# Fitting a helical minibinder to a DUF2846 protein

The surface this binder covers is a stretch of β-strands and adjoining loops, where greasy, polar and charged side chains lie close together. It belongs to a DUF2846 domain-containing protein from Idiomarina seosinensis, and the binder is a 67-residue helical miniprotein. Nothing here comes from experiment: all structures and binding effects are computed predictions.

Target sequence: MNKLWFSSAPIILFLSSCAFTPATPTIETTYDPYLETEMITAGPFDISYALSWDVNKGTSDGDSVYLIYFTRNGALDSQSTDWLYLENHELYFLIDNQSYHVGSGSHDGNVMTTSSGSPYALETLSYQVKPEFIRKLSQGKSISGRVGSTEFTMSSEQLSILEKFVSRHL

Starting binder: MNKREDRKIFYFLLYKAESKGDLEDLEEAQEEFLEALEKRGESELDEIFEKAFKKWVEKYKEKVEER

Predicted structure:
């Protein structure tokens, strides 16, 4: 008779460690027929409940532009009405212990309301990047970053999706 | 979230116009985006888009002034 201990331990550990579990990222293609724009997106790459980012290839009229895009939903964190990135939104990556400065990008903020009328901040950060930089990210074995004062690390699952994005669309 | 996706497309169009290096292309990108919003039934001129455009134009002019 085989004693199988695996069924209890994995379930218990998984449930007890689920304070924050990043979603599995995907590669999705959308098309806006009014702007005749195709957007291919790898992500979301969750950093926290409130903060995520993605990598995008937008194409219109045969011209492609690549961007890294962060979304912070203040309704999902304790500083819900604060502008966390207005004054500092510099983006850096560490790729295999080498620092890369992406830049300050563009910050856009909006005050939103929940269905109950409570205000919260929605912030988005946009960074135009060259495809060569996205390729460099995809080739890294260890990738971390900092946006403003927020540090994050890419998981192997997130890196795998980024590698597929580069292989398929670059 | 409609606003998140609209802003992503807005910045894509602005970055595309910036890569061509022409202020006329920036104005065209704004007009195209506003037309698309109107066709979707959103007729209000959004304060967000006006602010973002002004900020972006100011950054572009600073680059041209070599500062």

Each candidate makes one or two replacements in the binder and is compared with the current lead, the best design so far. The starting design, which cannot be placed reliably on the target, is the first lead.

## 1. E18R and K39E

With E18R in helix 1 and K39E in helix 2, the candidate ranks about the same as the start. Both replacements reverse a charge, but neither design has a dependable binding mode, so there are no contacts to interpret. The lead stays.

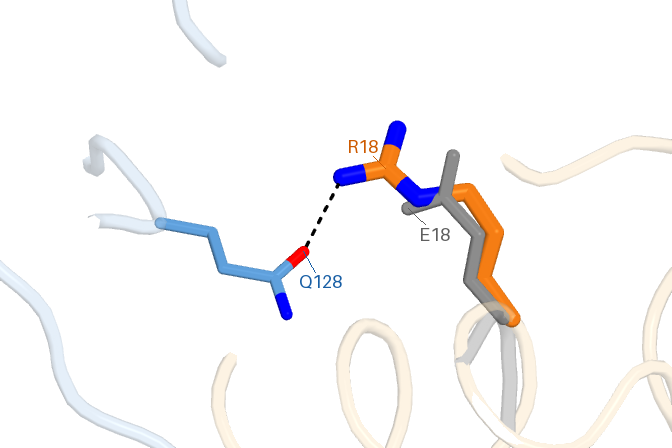
E18R near target Gln128, with the old side chain gray, the new one orange and the target's residues blue. Dashes in these pictures mark polar contacts in a single prediction; some don't hold up in repeat predictions, and the text doesn't count them.

## 2. R4T and F12T

R4T and F12T, both in helix 1, make the design rank worse, and are dropped. Its placement remains uncertain, so contacts offer no explanation. Threonine is small and a poor helix former, which could matter at either position.

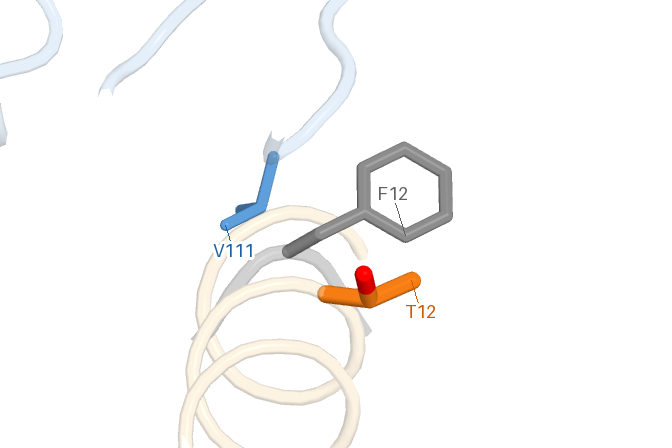
F12T and target Val111, with the old binder overlaid on the new pose.

## 3. R7Q and F12M

Predicted affinity rises with R7Q and F12M, and this candidate becomes the current lead. A well-defined interface now appears along helix 1. The binder's Gln7 rests against the target's Tyr69 and Thr124 and hydrogen bonds to both, while its Met12 lies over target Thr37, Met39, Gly58 and Val65.

Glutamine's amide suits the two hydroxyl groups, and flexible methionine plausibly fits the largely nonpolar patch, where glycine leaves room. Their separate contributions are unknown.

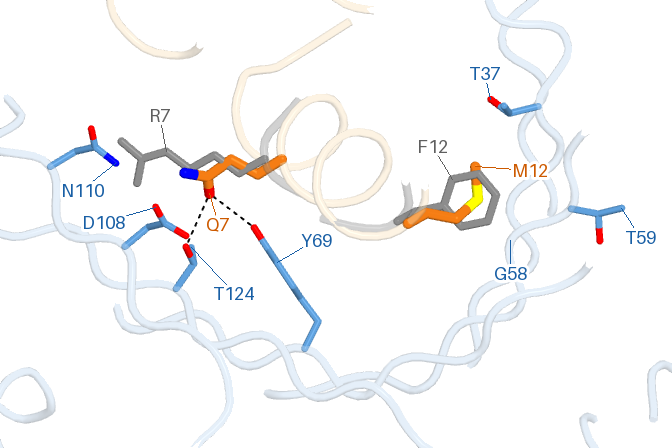
F12M and R7Q among target Thr37, Gly58, Thr59, Tyr69, Asp108, Asn110 and Thr124.

## 4. K3R and E32K

The pair K3R and E32K outperforms the lead in silico and takes its place. In helix 1, Lys3 hydrogen bonds to the target's Asn110, whereas Arg3 only grazes target Met112. In helix 2, position 32 just brushes target Leu35 with either side chain.

These contacts do not explain the gain. The target face carries several aspartates, so a more positive binder may help, though that is an inference.

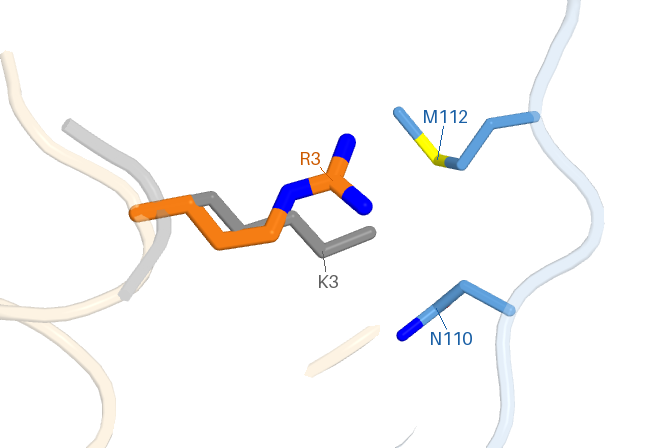
K3R beside target Asn110 and Met112.

## 5. Y11R and F33P

Predicted affinity falls sharply with Y11R and F33P, and the lead is kept. The binder's Tyr11 had been lying against the target's Ser106, Asp108 and Ser126, with a hydrogen bond to Asp108. Its Phe33 had only skimmed target Leu35.

The candidate has no reliable placement at all. Arginine removes a flat ring from the interface, and proline, which cannot donate a backbone hydrogen bond, may break helix 2. Either could be responsible.

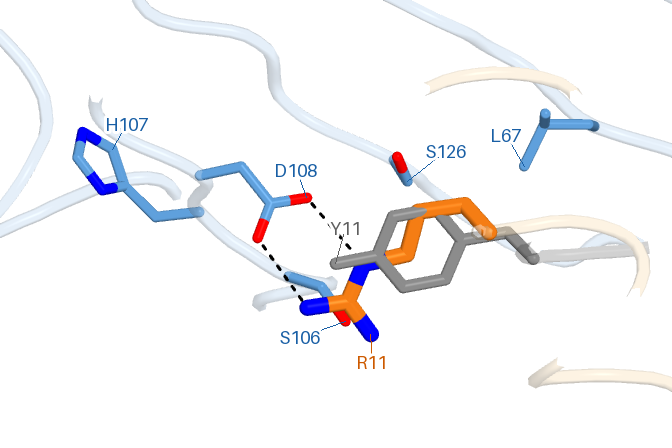
Y11R with target Leu67, Ser106, His107, Asp108 and Ser126.

## 6. L13Y and K55E

Combining L13Y and K55E ranks far worse, so neither is retained. In the lead, Leu13 meets the target's Leu35, and Lys55 in helix 3 hydrogen bonds to the backbone of target His107. After the replacements, the binding mode becomes uncertain.

Tyrosine may be too bulky for the leucine's place. Glutamate cannot donate lysine's hydrogen bond and probably brings negative charge near the target's Asp108.

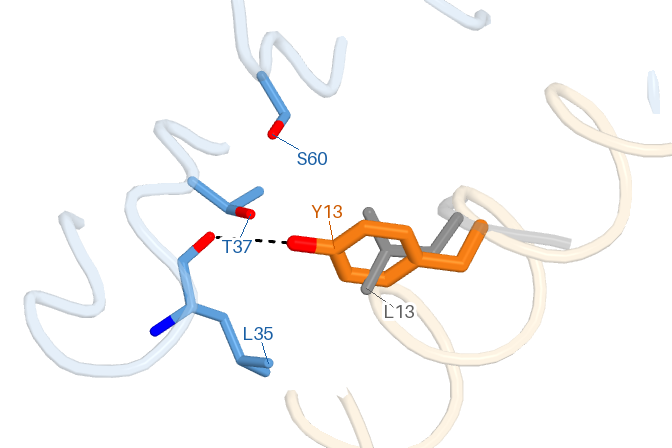
L13Y near target Leu35, Thr37 and Ser60.

## 7. K8Y and K39R

A candidate carrying K8Y and K39R underperforms in silico and is set aside. The binder's Lys8 forms a salt bridge with the target's Asp54, hydrogen bonds to Asn56 and leans on Tyr69. Tyr8 reaches further, to target Met39 and Thr41, but offers Asp54 only a neutral hydrogen bond. Position 39 touches target Tyr34 as either lysine or arginine.

The binder's Arg4 takes over the salt bridge, while its Gln7 loses the hydrogen bond to target Thr124 and its Tyr11 loses some packing. The wider reach apparently does not repay these disturbances.

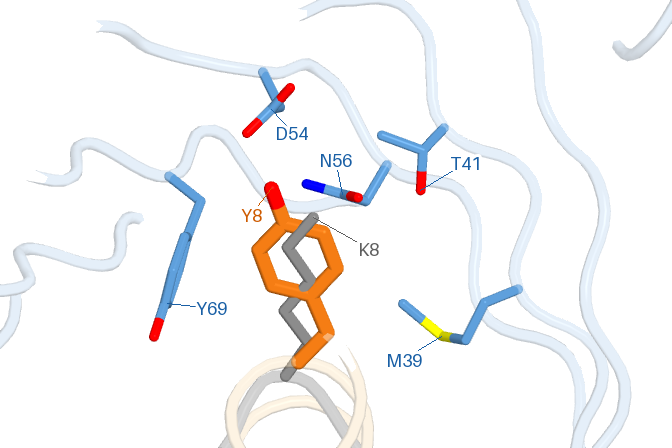
K8Y with target Met39, Thr41, Asp54, Asn56 and Tyr69.

## 8. R4V and K16I

R4V and K16I give higher predicted affinity, and both enter the lead. Arg4 lies against the target's Tyr69 and Thr71, while Val4 contacts Tyr69 and Leu122. Further along helix 1, Lys16 has a salt bridge to target Asp61 and a hydrogen bond to the Ser60 backbone. Ile16 gives these up, stays against target Asp63 and adds Val65.

Both new side chains find nonpolar partners. Burying that surface may be worth more than an exposed salt bridge competing with water, although neither replacement is tested alone.

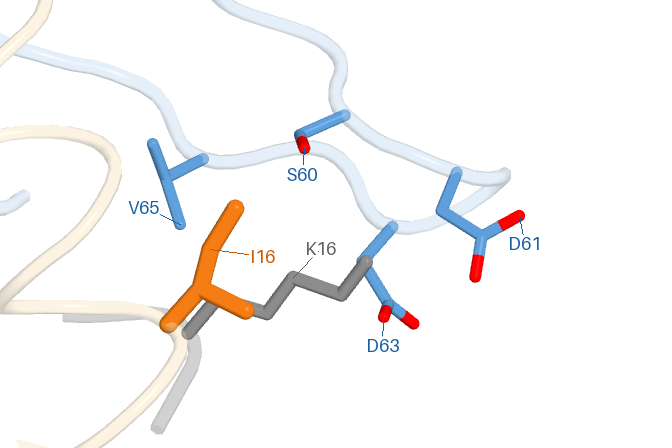
K16I beside target Ser60, Asp61, Asp63 and Val65.

## 9. R3F

On its own, R3F ranks better and is carried forward. In the lead it replaces, Arg3 rests on the target's Met112 and hydrogen bonds to the Thr113 backbone. Phe3 instead settles against target Asn110 and Leu122, and the binder's Gln7 gains packing with target Thr124.

Here the gain belongs to a single replacement. The likely reason is that the ring covers Leu122, extending the hydrophobic contact at the start of helix 1.

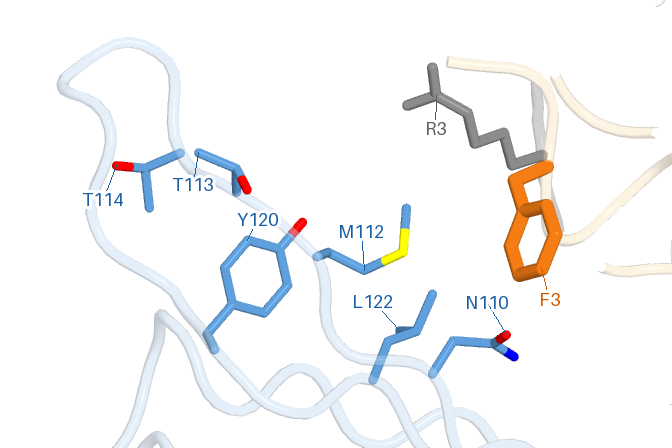
R3F among target Asn110, Met112, Thr113, Thr114, Tyr120 and Leu122.

## 10. K8Y and K39Y

With K8Y and K39Y, predicted affinity is much lower, and the lead stands. The candidate cannot be positioned with confidence. It gives up the Lys8 salt bridge to target Asp54, along with the lysine at position 39 that touched target Tyr34.

Both candidates containing K8Y fare worse, which points toward keeping Lys8, though each also alters position 39. This time the binder has no Arg4 to stand in at Asp54, which may deepen the loss.

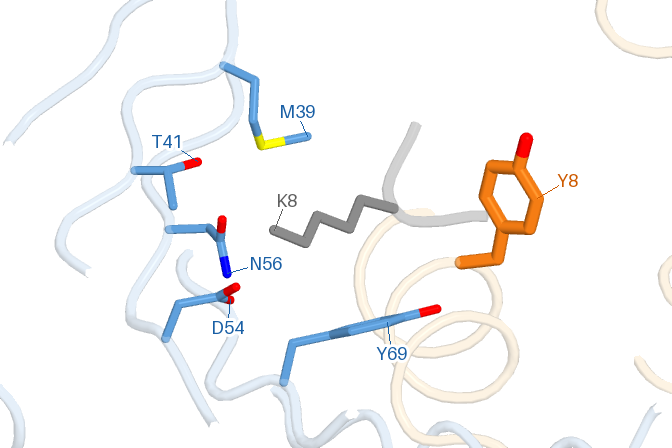
K8Y overlaid on the earlier design's pose, with target Met39, Thr41, Asp54, Asn56 and Tyr69.

## 11. Y15F and A36L

Y15F together with A36L lowers predicted affinity, and the pair is discarded. Tyr15 lies on the target's Leu67 and Gln128 and hydrogen bonds to Ser126. Phe15 keeps that packing and adds target Val65, but lacks the hydroxyl for the bond.

Leu36 touches target Leu35 as alanine did, while the binder's Leu13 and Arg40 lose contact with target Leu35 and Tyr34, respectively. The missing hydroxyl, crowding by the larger leucine, or both could explain the drop.

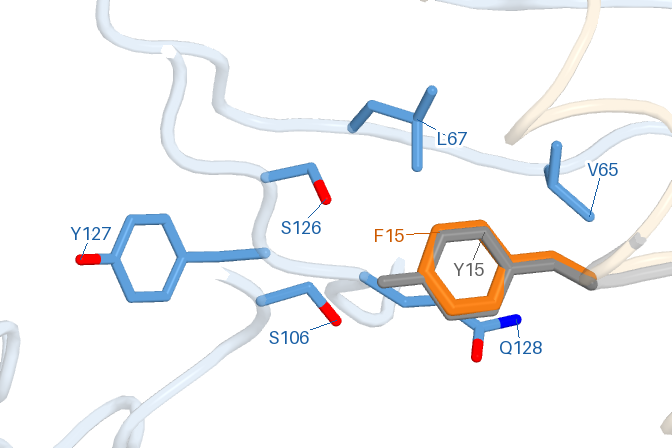
Y15F with target Val65, Leu67, Ser106, Ser126, Tyr127 and Gln128.

## 12. Y11F and K39W

The ranking is essentially unchanged by Y11F and K39W, so the current lead remains. Phe11 loses tyrosine's hydrogen bond to the target's Asp108, but stays against Tyr69 and reaches Ser126. Trp39 keeps the contact with target Tyr34 and adds Pro33.

The ring at position 11 may matter more than its hydroxyl. Alternatively, gains elsewhere, including a new hydrogen bond from the binder's Glu35 to target Tyr34, may mask a loss.

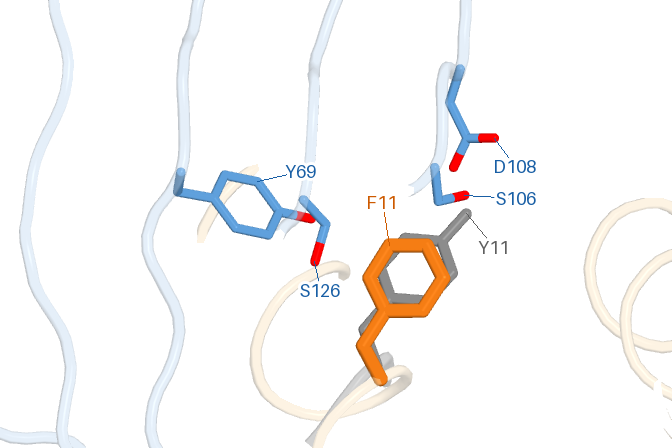
Y11F beside target Tyr69, Ser106, Asp108 and Ser126.

## 13. F33M and R40E

F33M and R40E, both in helix 2, underperform by a wide margin in silico and go no further. Phe33 only brushes the target's Leu35, but Arg40 forms a salt bridge with target Asp32 and rests against Tyr34. Neither new residue holds a consistent contact.

Turning an aspartate's partner into another acid is the obvious suspect. Phe33 may also support the binder's own fold, so it cannot be ruled out.

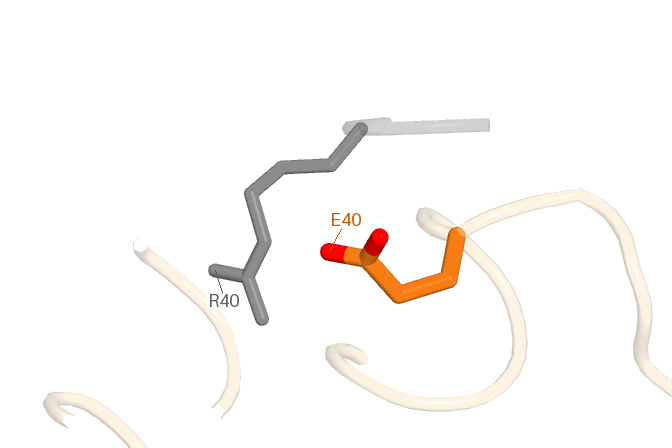
R40E with the old binder overlaid on the new pose, and no target residue near enough to draw.

## 14. M12I

M12I alone leaves predicted affinity about level and is not adopted. Both side chains cover the target's Met39, Gly58 and Val65. Isoleucine trades target Thr37 and Thr59 for Leu67, suggesting that this patch accepts either hydrophobic shape.

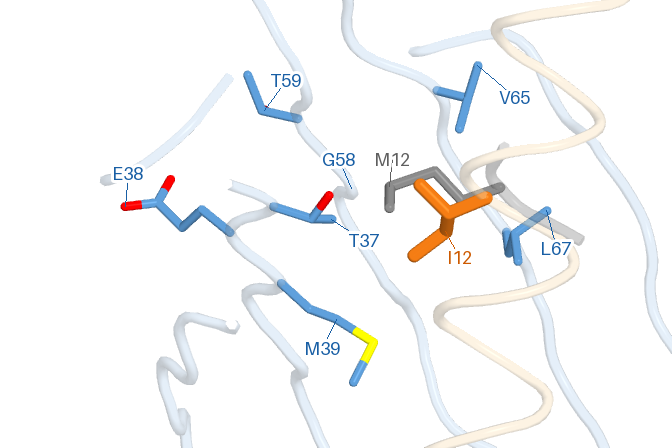
M12I among target Thr37, Glu38, Met39, Gly58, Thr59, Val65 and Leu67.

## 15. M12I and W56E

Paired with W56E, M12I ranks better, and this candidate becomes the current lead. Ile12 makes the same contacts as in candidate 14. In helix 3, Trp56 has no lasting hold on the target, whereas Glu56 hydrogen bonds to target Ser106.

Since M12I alone is neutral, the gain probably comes from W56E, at least in this combination. A carboxylate is a good acceptor for serine's hydroxyl and may help secure helix 3.

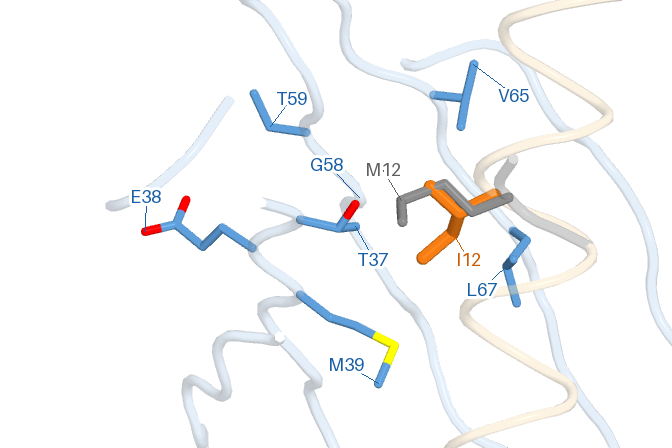
M12I in this candidate, with target Thr37, Glu38, Met39, Gly58, Thr59, Val65 and Leu67.

## 16. F10A and K51N

Predicted affinity drops steeply with F10A and K51N, leaving the lead in place. Neither position keeps up a contact with the target, before or after. Even so, the binder's Ile12 loses target Leu67, and its Lys59 loses a hydrogen bond to the target's Gly105 backbone.

The effect is presumably indirect. Phe10 may brace the helices against each other, and asparagine at 51 is a weaker helix former than lysine.

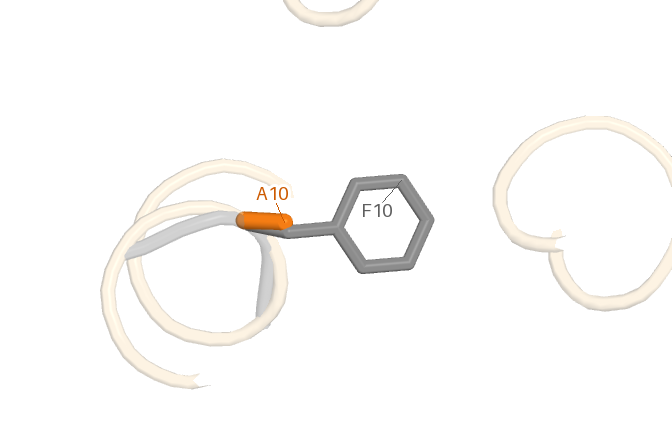
F10A, with no target residue close enough to be drawn.

## 17. E56S

The single replacement E56S ranks far worse and is rejected. Serine appears too short to maintain glutamate's hydrogen bond to the target's Ser106. The binder's Lys55 also loses its salt bridge to target Asp108, and its Ile12 loses target Leu67.

Tryptophan lacked the Ser106 bond too, so that bond may not be the whole story. Serine could also weaken helix 3.

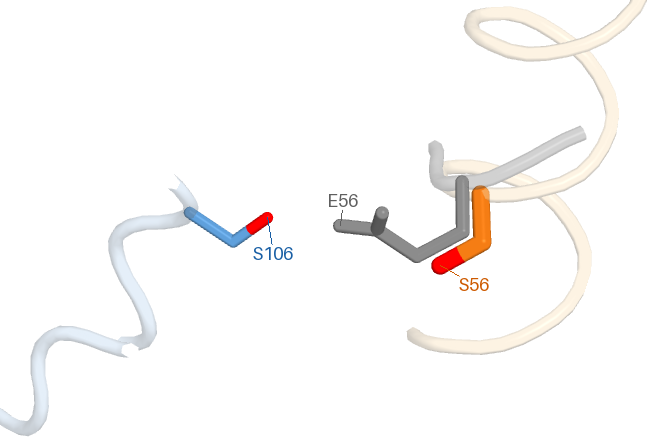
E56S beside target Ser106.

## What this target wants

The best design overall is candidate 15, which ranks far better than the start and has a confidently predicted interface. It carries K3F, R4V, R7Q, F12I, K16I, E32K and W56E.

Final binder: MNFVEDQKIFYILLYIAESKGDLEDLEEAQEKFLEALEKRGESELDEIFEKAFKKEVEKYKEKVEER

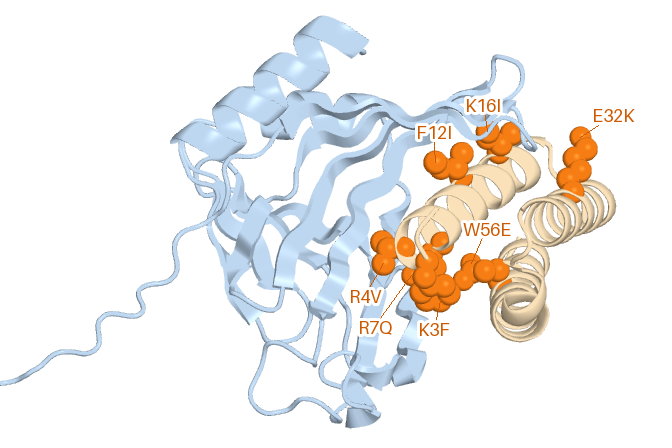
The final complex, with the target pale blue, the binder pale orange and side chains that differ from the start as orange spheres.

The predictions favor a helix 1 that carries most of the interface with hydrophobic side chains: phenylalanine at 3 by the target's Leu122, valine at 4 by Tyr69, isoleucine or methionine at 12 over Met39 and Val65, and isoleucine at 16 by Val65. Between them sit Gln7, bonding to target Tyr69 and Thr124, Lys8, pairing with target Asp54, an aromatic ring at 11, and Tyr15, bonding to target Ser126.

Around this strip, the models favor binder Leu13 and Ala36 against target Leu35, and positive partners for the target's acids: Lys20 for Asp63, Arg40 for Asp32 and Lys55 for Asp108. Binder Glu56 and Lys59 hold helix 3 to target Ser106.

The predictions argue most directly against serine at 56. From paired replacements, they also caution against acids at 40 or 55, tyrosine at 8 or 13, proline within a helix, and trimming residues such as Phe10 that may support the binder's fold.